The target, an archaeal PUA domain-containing protein or one domain of it, had this sequence: MSKDWSIRKRRPVRRKNIAPLLKELEESLQIDLSVDGAFLEMAEYGPWKMVFVDKIAKTVELKNEDDERFVFLTLRGLLDYPGSAKWIEVDHGAIPFLMNGADCMVAGVQAADENIEKGELVWIRDVTHKKPLAIGWSLLDGKEMASSTKGKGIKTLHWIGDELWEMEV

The starting design was an 83-residue minibinder: QKKLSREERKREFEREIEELEKDFEKVLEEYKRRKENGEEGEEFTEESNKMSIEQYLKFLEYMLRSMREMYELAFEKEEKKEQ

Modelled complex:
């Protein structure tokens, strides 16, 4: 894959220009996405269109093969704004694999938000501290994710230690 | 859902860092005990996908470093004076 991305089109933005994006994320992830007093920027990095909050990339926007738009938080965004929606919890044994970019197998899943629908963006968190490990496309409904014993559950898109996580700002 | 003030968000972030620090210290003390007793390299976790105590310490340290950096950027507005 690409290993030499750079930040492009980086520019300050006003809160009002991104207010619809913030509202969309708040509703989708069930979070309070307060950016009061923060320095806000937009930029692009590889396939991701991003909003920076105080020089940290916290949101991503991308399009799938069908040109459908999706928005989510980055892993650093989820560290600051952990939500109550779209989460999947995994045991400790899954951590090394996820930090190498592996897809998440259902065998490692201890619990999931039952409201997840197949094809949505979801985030994976550790069972102990609930810290974000990866983001990906759910291959199953949330109820199915929590009860299945074999197969892939999530196709990993963004993980701790990947190029986006390691991006220098 | 109740909106948190900036100060409340800061305190929540501080509590999360403290929680990780407590676990890190607990695991670090177990690591030192194992070294003293010659038990280095034993599996730390009991799950089928076992994780060594060193791997877990690295994970915790990585998360702590990341959260501390974010804390400084998000909640410490004044640039430090060079003395």
């Amino acid at each position: 894959m690409s290993k030499d991305w750079s930040i492009r089109k980086r520019r300050p933005v006003r809160r009002k220009n991104i207010a619809p994006l913030l509202k969309e994320l708040e509703e989708s992830l069930q979070i309070d996405l307060s950016v009061d007093g923060a320095f806000l920027e937009m930029a692009e990095y590889g396939p991701w269109k991003m909003v920076f909050v105080d020089k940290i990339a916290k949101t991503v926007e991308l399009k799938n093969e069908d040109d459908e738009r999706f928005v989510f938080l980055t892993l650093r965004g989820l560290l600051d704004y952990p939500g109550s929606a779209k989460w999947i919890e995994v045991d400790h044994g899954a951590i090394p694999f996820l930090m190498n970019g592996a897809d998440c197998m259902v065998a490692g899943v201890q619990a999931a938000d039952e409201n997840i629908e197949k094809g949505e963006l979801v985030w994976i968190r550790d069972v102990t501290h609930k810290k974000p490990l990866a983001i990906g496309w759910s291959l199953l409904d949330g109820k199915e994710m929590a009860s299945s014993t074999k197969g892939k559950g999530i196709k990993t898109l963004h993980w701790i230690g990947d190029e986006l996580w390691e991006m220098e700002v | 859902q109740k909106k948190l003030s900036r100060e409340e968000r800061k305190r929540e972030f501080e509590r999360e860092i403290e929680e990780l620090e407590k676990d890190f210290e607990k695991v670090l003390e177990e690591y030192k005990r194992r070294k003293e007793n010659g038990e280095e390299g034993e599996e730390f976790t009991e799950e089928s996908n076992k994780m060594s105590i060193e791997q877990y310490l690295k994970f915790l340290e990585y998360m702590l470093r990341s959260m501390r950096e974010m804390y400084e950027l998000a909640f410490e507005k004044e640039e430090k004076k060079e003395q």

The site included helical target residues such as Arg76, Leu79, Asp80, His92 and Trp165, the strand residue Ile56, and a loop bearing His129 and Lys131. The binder laid its second helix across this surface, while its first helix reached the loop. Nothing was measured in a laboratory: all structures and outcomes were computed.

Each mutant was compared with the template, meaning the best design up to that point. Substituted residues are always the binder's, and the partners they touch are the target's.

The first mutant combined Lys3Asp and Asp23Phe. Lys3, in the binder's opening loop, had rested against Asp32, and Asp23, in the first helix, had hydrogen-bonded to His129. The predicted interface was far less stable, and the binder could not be placed with confidence. Phenylalanine cannot keep that hydrogen bond, and Asp3 might be repelled by Asp32, so either substitution could have been responsible.

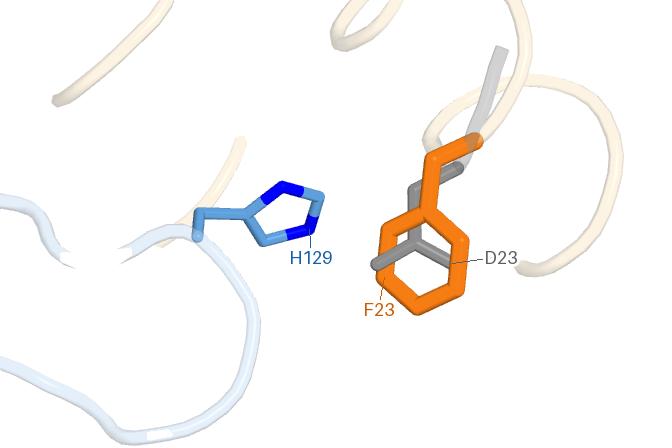
Asp23Phe near the target's His129, overlaid on the template's pose, with the old side chain gray, the new one orange and target residues blue. These views use one predicted model apiece and draw its polar contacts as dashes; the text counts only contacts that most of the models share.

Phe13Asn and Met70Gln came next. Phe13, in the first helix, had only grazed Leu79 and Asp80, while Met70, in the second, had packed against Arg76 and Leu79. Predicted binding favored the mutant, which became the template. Asn13 made no steady contact, but Gln70 touched Ile56 and hydrogen-bonded to Asp80 and the backbone of Arg76, while the binder's Arg9 lost its salt bridge to Asp80. Glutamine has about the reach of methionine and ends in an amide, which probably suited these polar partners, although its effect was not separated from that of Asn13.

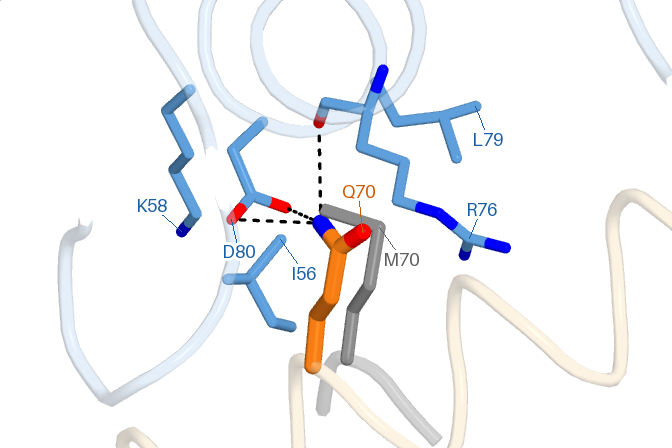
Met70Gln among the target's Ile56, Arg76, Leu79 and Asp80.

Leu60Asn and Met67Asp both altered the second helix, where Leu60 had brushed His129 and Met67 had lain against Leu79 and Lys131. Recognition of the target was predicted to be much poorer, and the template was kept. No reliable pose emerged. A short, charged aspartate seems ill suited to covering a leucine, and both new residues are weaker helix formers than those they replaced.

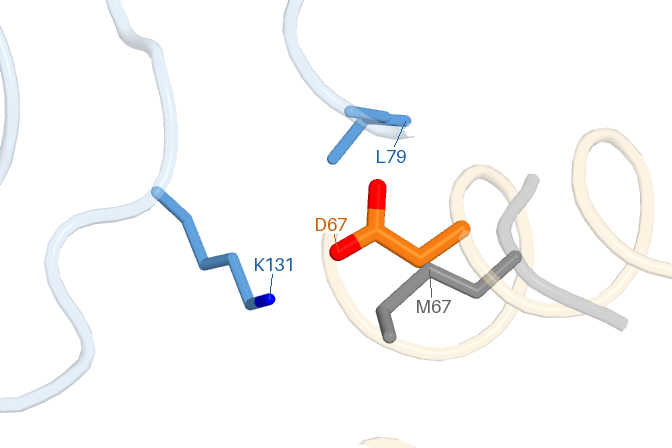
Met67Asp near the target's Leu79 and Lys131, overlaid on the template's pose.

Asn49Met changed the loop just before the second helix, where Asn49 had hydrogen-bonded to the side chain and backbone of His92. The modelled interface was about as stable as before, so the template stayed. Met49 gave up those bonds and leaned on Asp91 and Gly93, and the binder's Glu69 gained a salt bridge to Arg76. The new contacts may have offset the loss, or the original bonds may have been worth little.

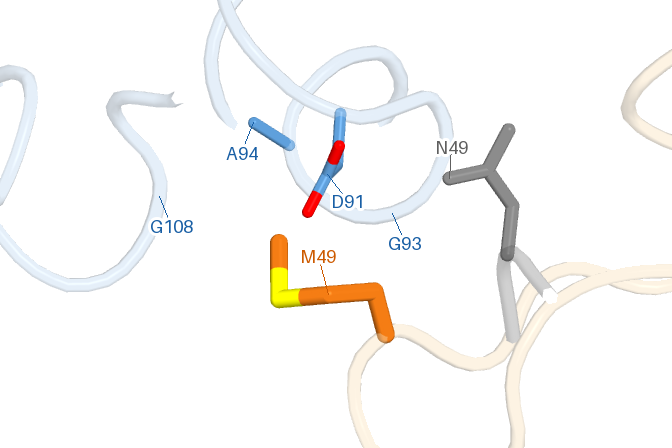
Asn49Met near the target's Asp91 and Gly93, with the template overlaid on the mutant's pose.

Asn49Lys replaced the same partner of His92 with a positively charged residue. Against the template, predicted binding was roughly a tie, and the substitution was not kept. Lys49 made a backbone-to-backbone hydrogen bond with Gly93, which needs no particular side chain. With amide, nonpolar and charged residues faring alike, this position appeared permissive.

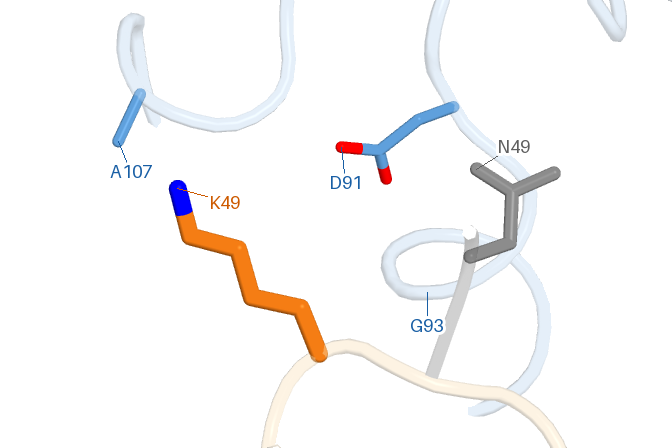
Asn49Lys near the target's Asp91 and Gly93, with the template overlaid on the mutant's pose.

Met67Arg, made alone, changed the residue that packed against Leu79 and Lys131. Predicted recognition fell sharply, leaving the template in place. The binder no longer had a dependable pose. Arginine would bring a positive charge next to Lys131, but the mutant carrying aspartate here had also fared badly. The simplest inference covering both was that this spot needed nonpolar packing against Leu79 and the hydrocarbon stem of Lys131.

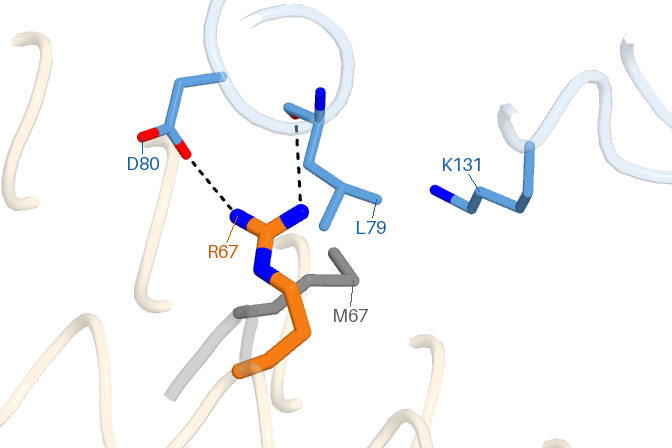
Met67Arg beside the target's Leu79, Asp80 and Lys131.

Met63Ile lay one helical turn away, where Met63 had touched Lys131, Ile160 and Trp165. The interface was predicted to be more stable, and this mutant became the template. Ile63 kept Lys131 and Ile160 as partners and exchanged Trp165 for Leu79. The binder's Phe59 also came to pack on Ile160, although its Lys3 lost a salt bridge to Glu26. Isoleucine retains the nonpolar character in a shorter, less flexible shape, which may have fitted this patch more snugly.

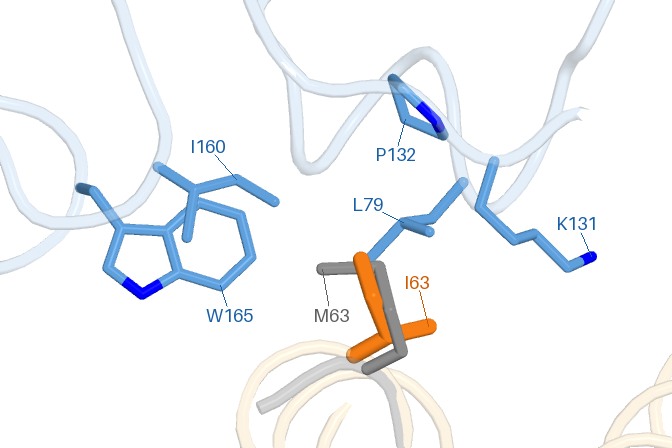
Met63Ile among the target's Leu79, Lys131, Pro132, Ile160 and Trp165.

Lys3Glu was paired with Leu60His. Lys3 had touched Asp32, and Leu60 had barely reached His129. In predicted binding, the template held a large advantage and was retained. The binder adopted a different pose, with neither new residue in steady contact. An acid at position 3 might be repelled by Asp32, and a more polar residue at 60 might disturb the binder's own packing. Neither position was ever changed alone, so both ideas remained tentative.

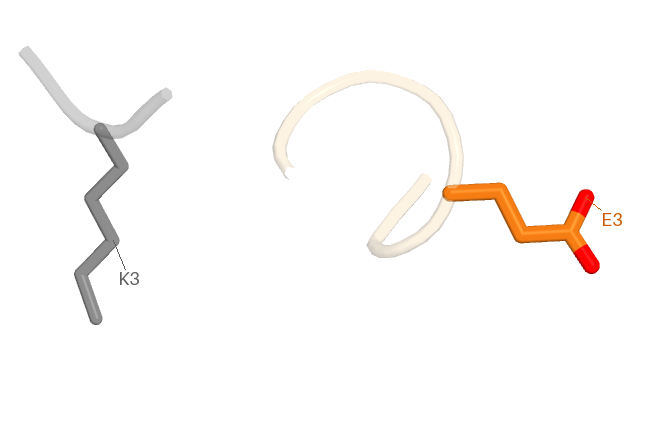
Lys3Glu, with the template overlaid on the mutant's pose and no target residue close enough to draw.

Leu4Met and Arg9Glu also changed the binder's N-terminal end. Leu4 had grazed Asp32, while Arg9, in the first helix, had packed on Tyr81 and held Asp32 through a salt bridge and a hydrogen bond to its backbone. Recognition was predicted to be poorer, and the pair was dropped. Neither new residue kept a steady contact, and the binder's Ile63 lost Ile160, although its Tyr56, Lys58 and Lys77 gained contacts. Reversing a charge beside an aspartate was the likelier cause, but Met4 could have contributed.

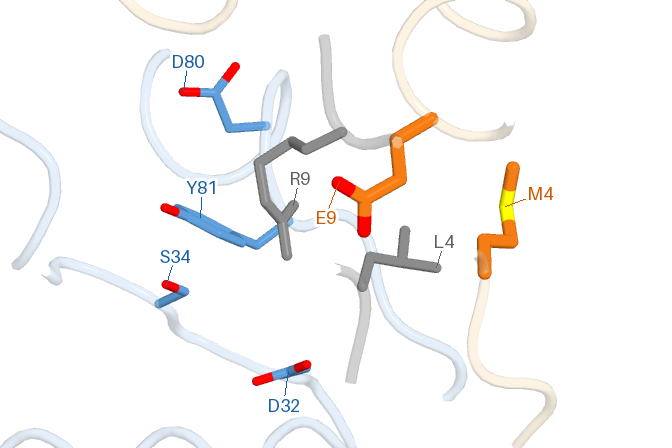
Arg9Glu and Leu4Met near the target's Asp32, Ser34, Asp80 and Tyr81.

Glu16Gln removed the charge from a first-helix residue that had formed a salt bridge with Lys131. The computed interface was about as stable as the template's, and Glu16 was retained. Gln16 hydrogen-bonded to the same lysine, while the binder's Lys3 and Glu69 formed salt bridges with Glu26 and Arg76, respectively. A neutral polar partner apparently served Lys131 about as well as an acidic one.

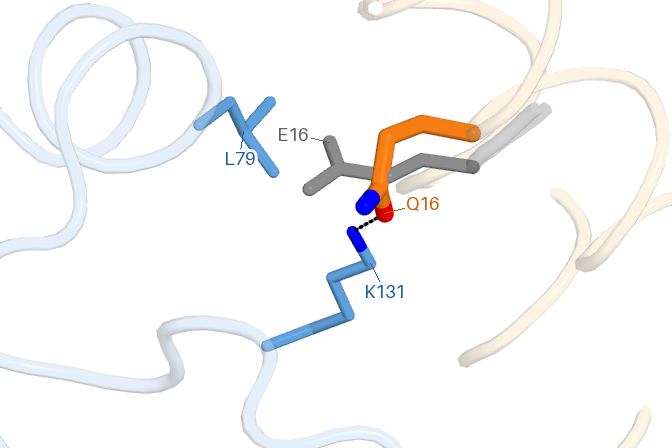
Glu16Gln beside the target's Leu79 and Lys131.

Tyr56Gln was combined with the reversion Gln70Met. Tyr56, in the second helix, had packed against His92, and Gln70 had hydrogen-bonded to Asp80 and the Arg76 backbone. Predicted binding strongly favored the template. Gln56 made no steady contact, and Met70 packed on Ile56, Arg76 and Leu79 without the hydrogen bonds. The binder's Arg9 regained its salt bridge to Asp80, evidently too little to compensate. Losing the aromatic ring, the amide or both could explain the drop.

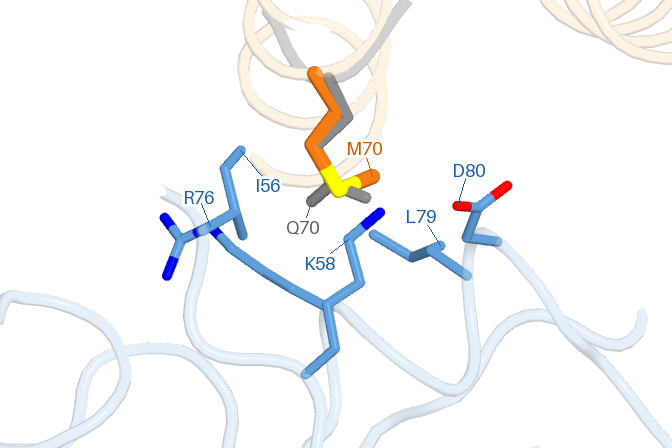
Gln70Met among the target's Ile56, Arg76, Leu79 and Asp80.

Glu16Pro and Glu69Lys replaced an acid in each helix. Glu16 had paired with Lys131, and Glu69 had packed against Ile56. Modelled recognition was far poorer, so neither was carried forward. The binder's placement became uncertain. Since glutamine had been tolerated at 16, the lost charge there was an unlikely explanation. Proline, which lacks the backbone NH that a helix relies on, may have distorted the first helix, and Lys69 may have been repelled by the nearby Arg76.

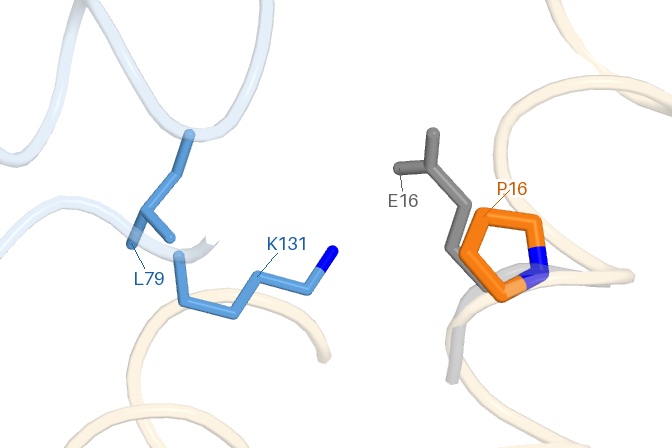
Glu16Pro beside the target's Leu79 and Lys131.

Glu47Gln and Lys50Tyr lay around the start of the second helix. Glu47, in the loop, had no steady partner, and Lys50 had just brushed Gly93. The predicted stability of the interface hardly changed, and neither did the template. Gln47 grazed Asp91 and Tyr50 made no lasting contact, while the binder's Lys3 formed a salt bridge with Asp32 and its Tyr56 reached Ile95. Both substituted positions were probably too peripheral to matter much.

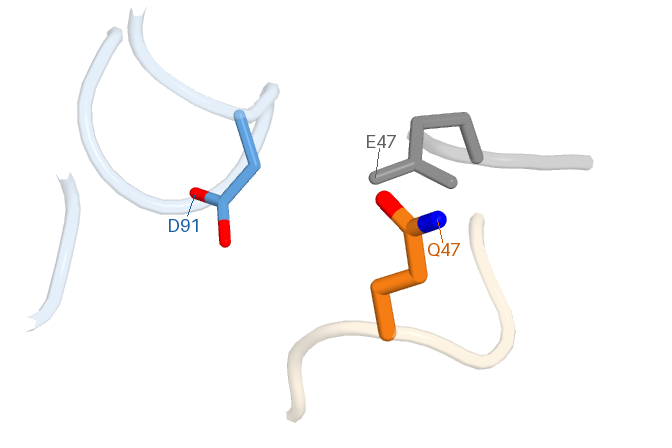
Glu47Gln near the target's Asp91, with the template overlaid on the mutant's pose.

Glu19Asp came with Tyr56Ala. Glu19, in the first helix, had made no steady contact, whereas Tyr56 had rested on His92. The template won the comparison of predicted binding by a wide margin. Neither new residue held a contact, and the binder's Phe59 and Ile63 both lost Ile160, although its Lys58 reached Met99. As in the Tyr56Gln mutant, the ring against His92 was gone, suggesting that it helped seat the helix. Aspartate's lower helix propensity at 19 could also have played a part.

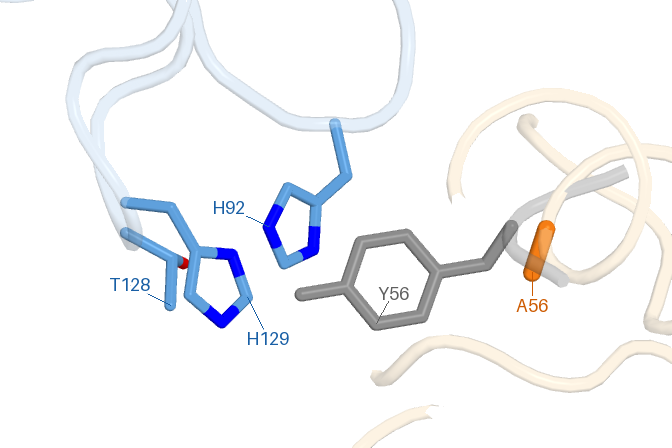
Tyr56Ala near the target's His92, Thr128 and His129.

Ser66Asn was tried with Gln70Met. Ser66, in the second helix, had hydrogen-bonded to Arg76 and touched Trp165, and Gln70 had bonded to Asp80 and the Arg76 backbone. Recognition was predicted to be much weaker, and the template stood. Asn66 kept serine's contacts and added packing on Arg76 and Leu79, but Met70 again lacked the hydrogen bonds. Despite new contacts from the binder's Arg6 and Tyr56, its Met67 lost Lys131 and its Met51 lost Pro96. The result again pointed to the value of Gln70, though the larger asparagine might also have shifted the helix.

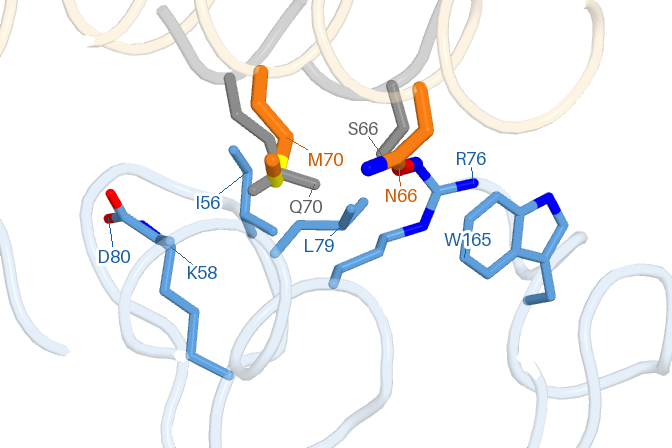
Gln70Met and Ser66Asn among the target's Ile56, Arg76, Leu79, Asp80 and Trp165.

Lys2Pro changed a residue in the opening loop that had no steady partner. The interface was expected to be about as stable as before, and the template was kept. Pro2 likewise stayed clear of the target. Proline was probably harmless here because it interrupted neither a helix nor a contact.

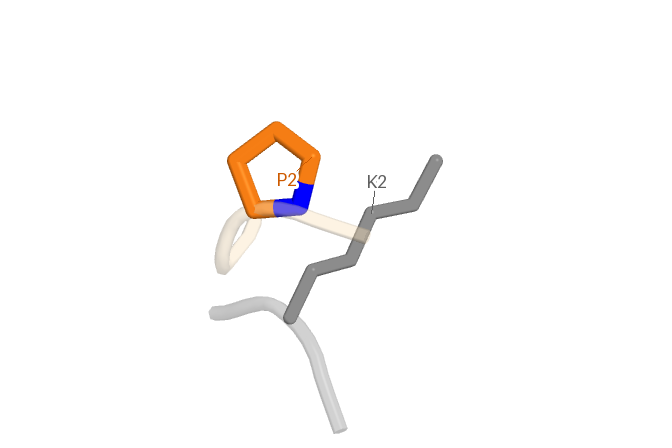
Lys2Pro, with no target residue close enough to draw.

Lys50Leu and Ser52Thr both sat at the start of the second helix. Lys50 had skimmed Gly93, and Ser52 had made no steady contact. Predicted binding gave the advantage to the mutant, which became the template. Leu50 made no steady contact, but Thr52 packed against His92 and Pro96, and the binder's Tyr56 gained packing on Ile95 and a hydrogen bond to His129. In exchange, the binder's Met51 left His92 and Ile95, its Ile63 left Ile160, and its Glu47 moved close to the like-charged Asp91. Threonine's extra methyl group may have helped settle this end of the helix, though a contribution from Leu50 could not be excluded.

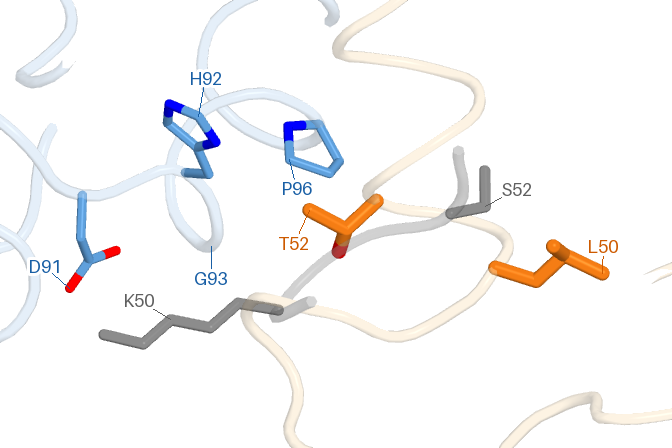
Ser52Thr and Lys50Leu near the target's Asp91, His92, Gly93 and Pro96.

This mutant was the best design overall, carrying Phe13Asn, Lys50Leu, Ser52Thr, Met63Ile and Met70Gln. Its interface was modelled with confidence, and its predicted binding was far better than the starting design's. Its sequence was: QKKLSREERKRENEREIEELEKDFEKVLEEYKRRKENGEEGEEFTEESNLMTIEQYLKFLEYILRSMREQYELAFEKEEKKEQ

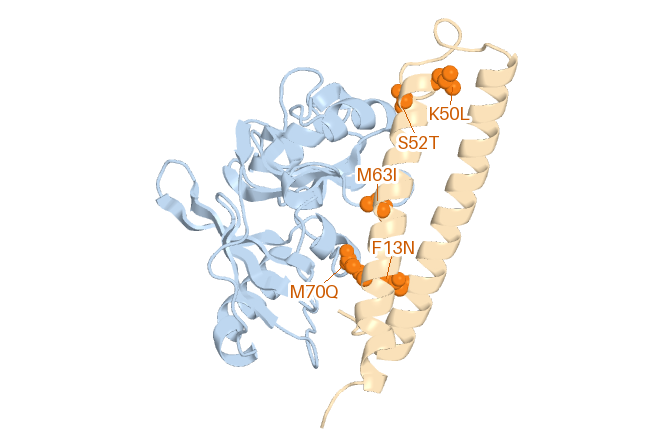
The final complex, with the target pale blue, the binder pale orange and the side chains that differ from the start shown as orange spheres.

The predictions favored a binder whose second helix had a nonpolar center. The clearest preferences, from single substitutions, were for isoleucine over methionine at 63 and methionine over arginine at 67, both facing the target's Leu79 and Lys131. The binder's Phe59 and Tyr62 were never varied, but their rings covered a broad patch that included the target's Met99 and Ile160.

On either side of that center, paired substitutions favored an aromatic ring at 56 and threonine at 52 against the target's His92, and glutamine at 70 to bond with Asp80 and the Arg76 backbone. They also supported keeping the binder's Ser66 against Arg76 and its Asp23 against His129. Position 16 accepted an acid or an amide opposite Lys131, and positions 2, 47, 49 and 50 tolerated change.

The predictions argued against a charge at 67 and, less certainly, against losing the ring at 56 or the amide at 70, acids at 3 or 9 near the target's Asp32, polar residues at 60, lysine at 69, and proline within the first helix.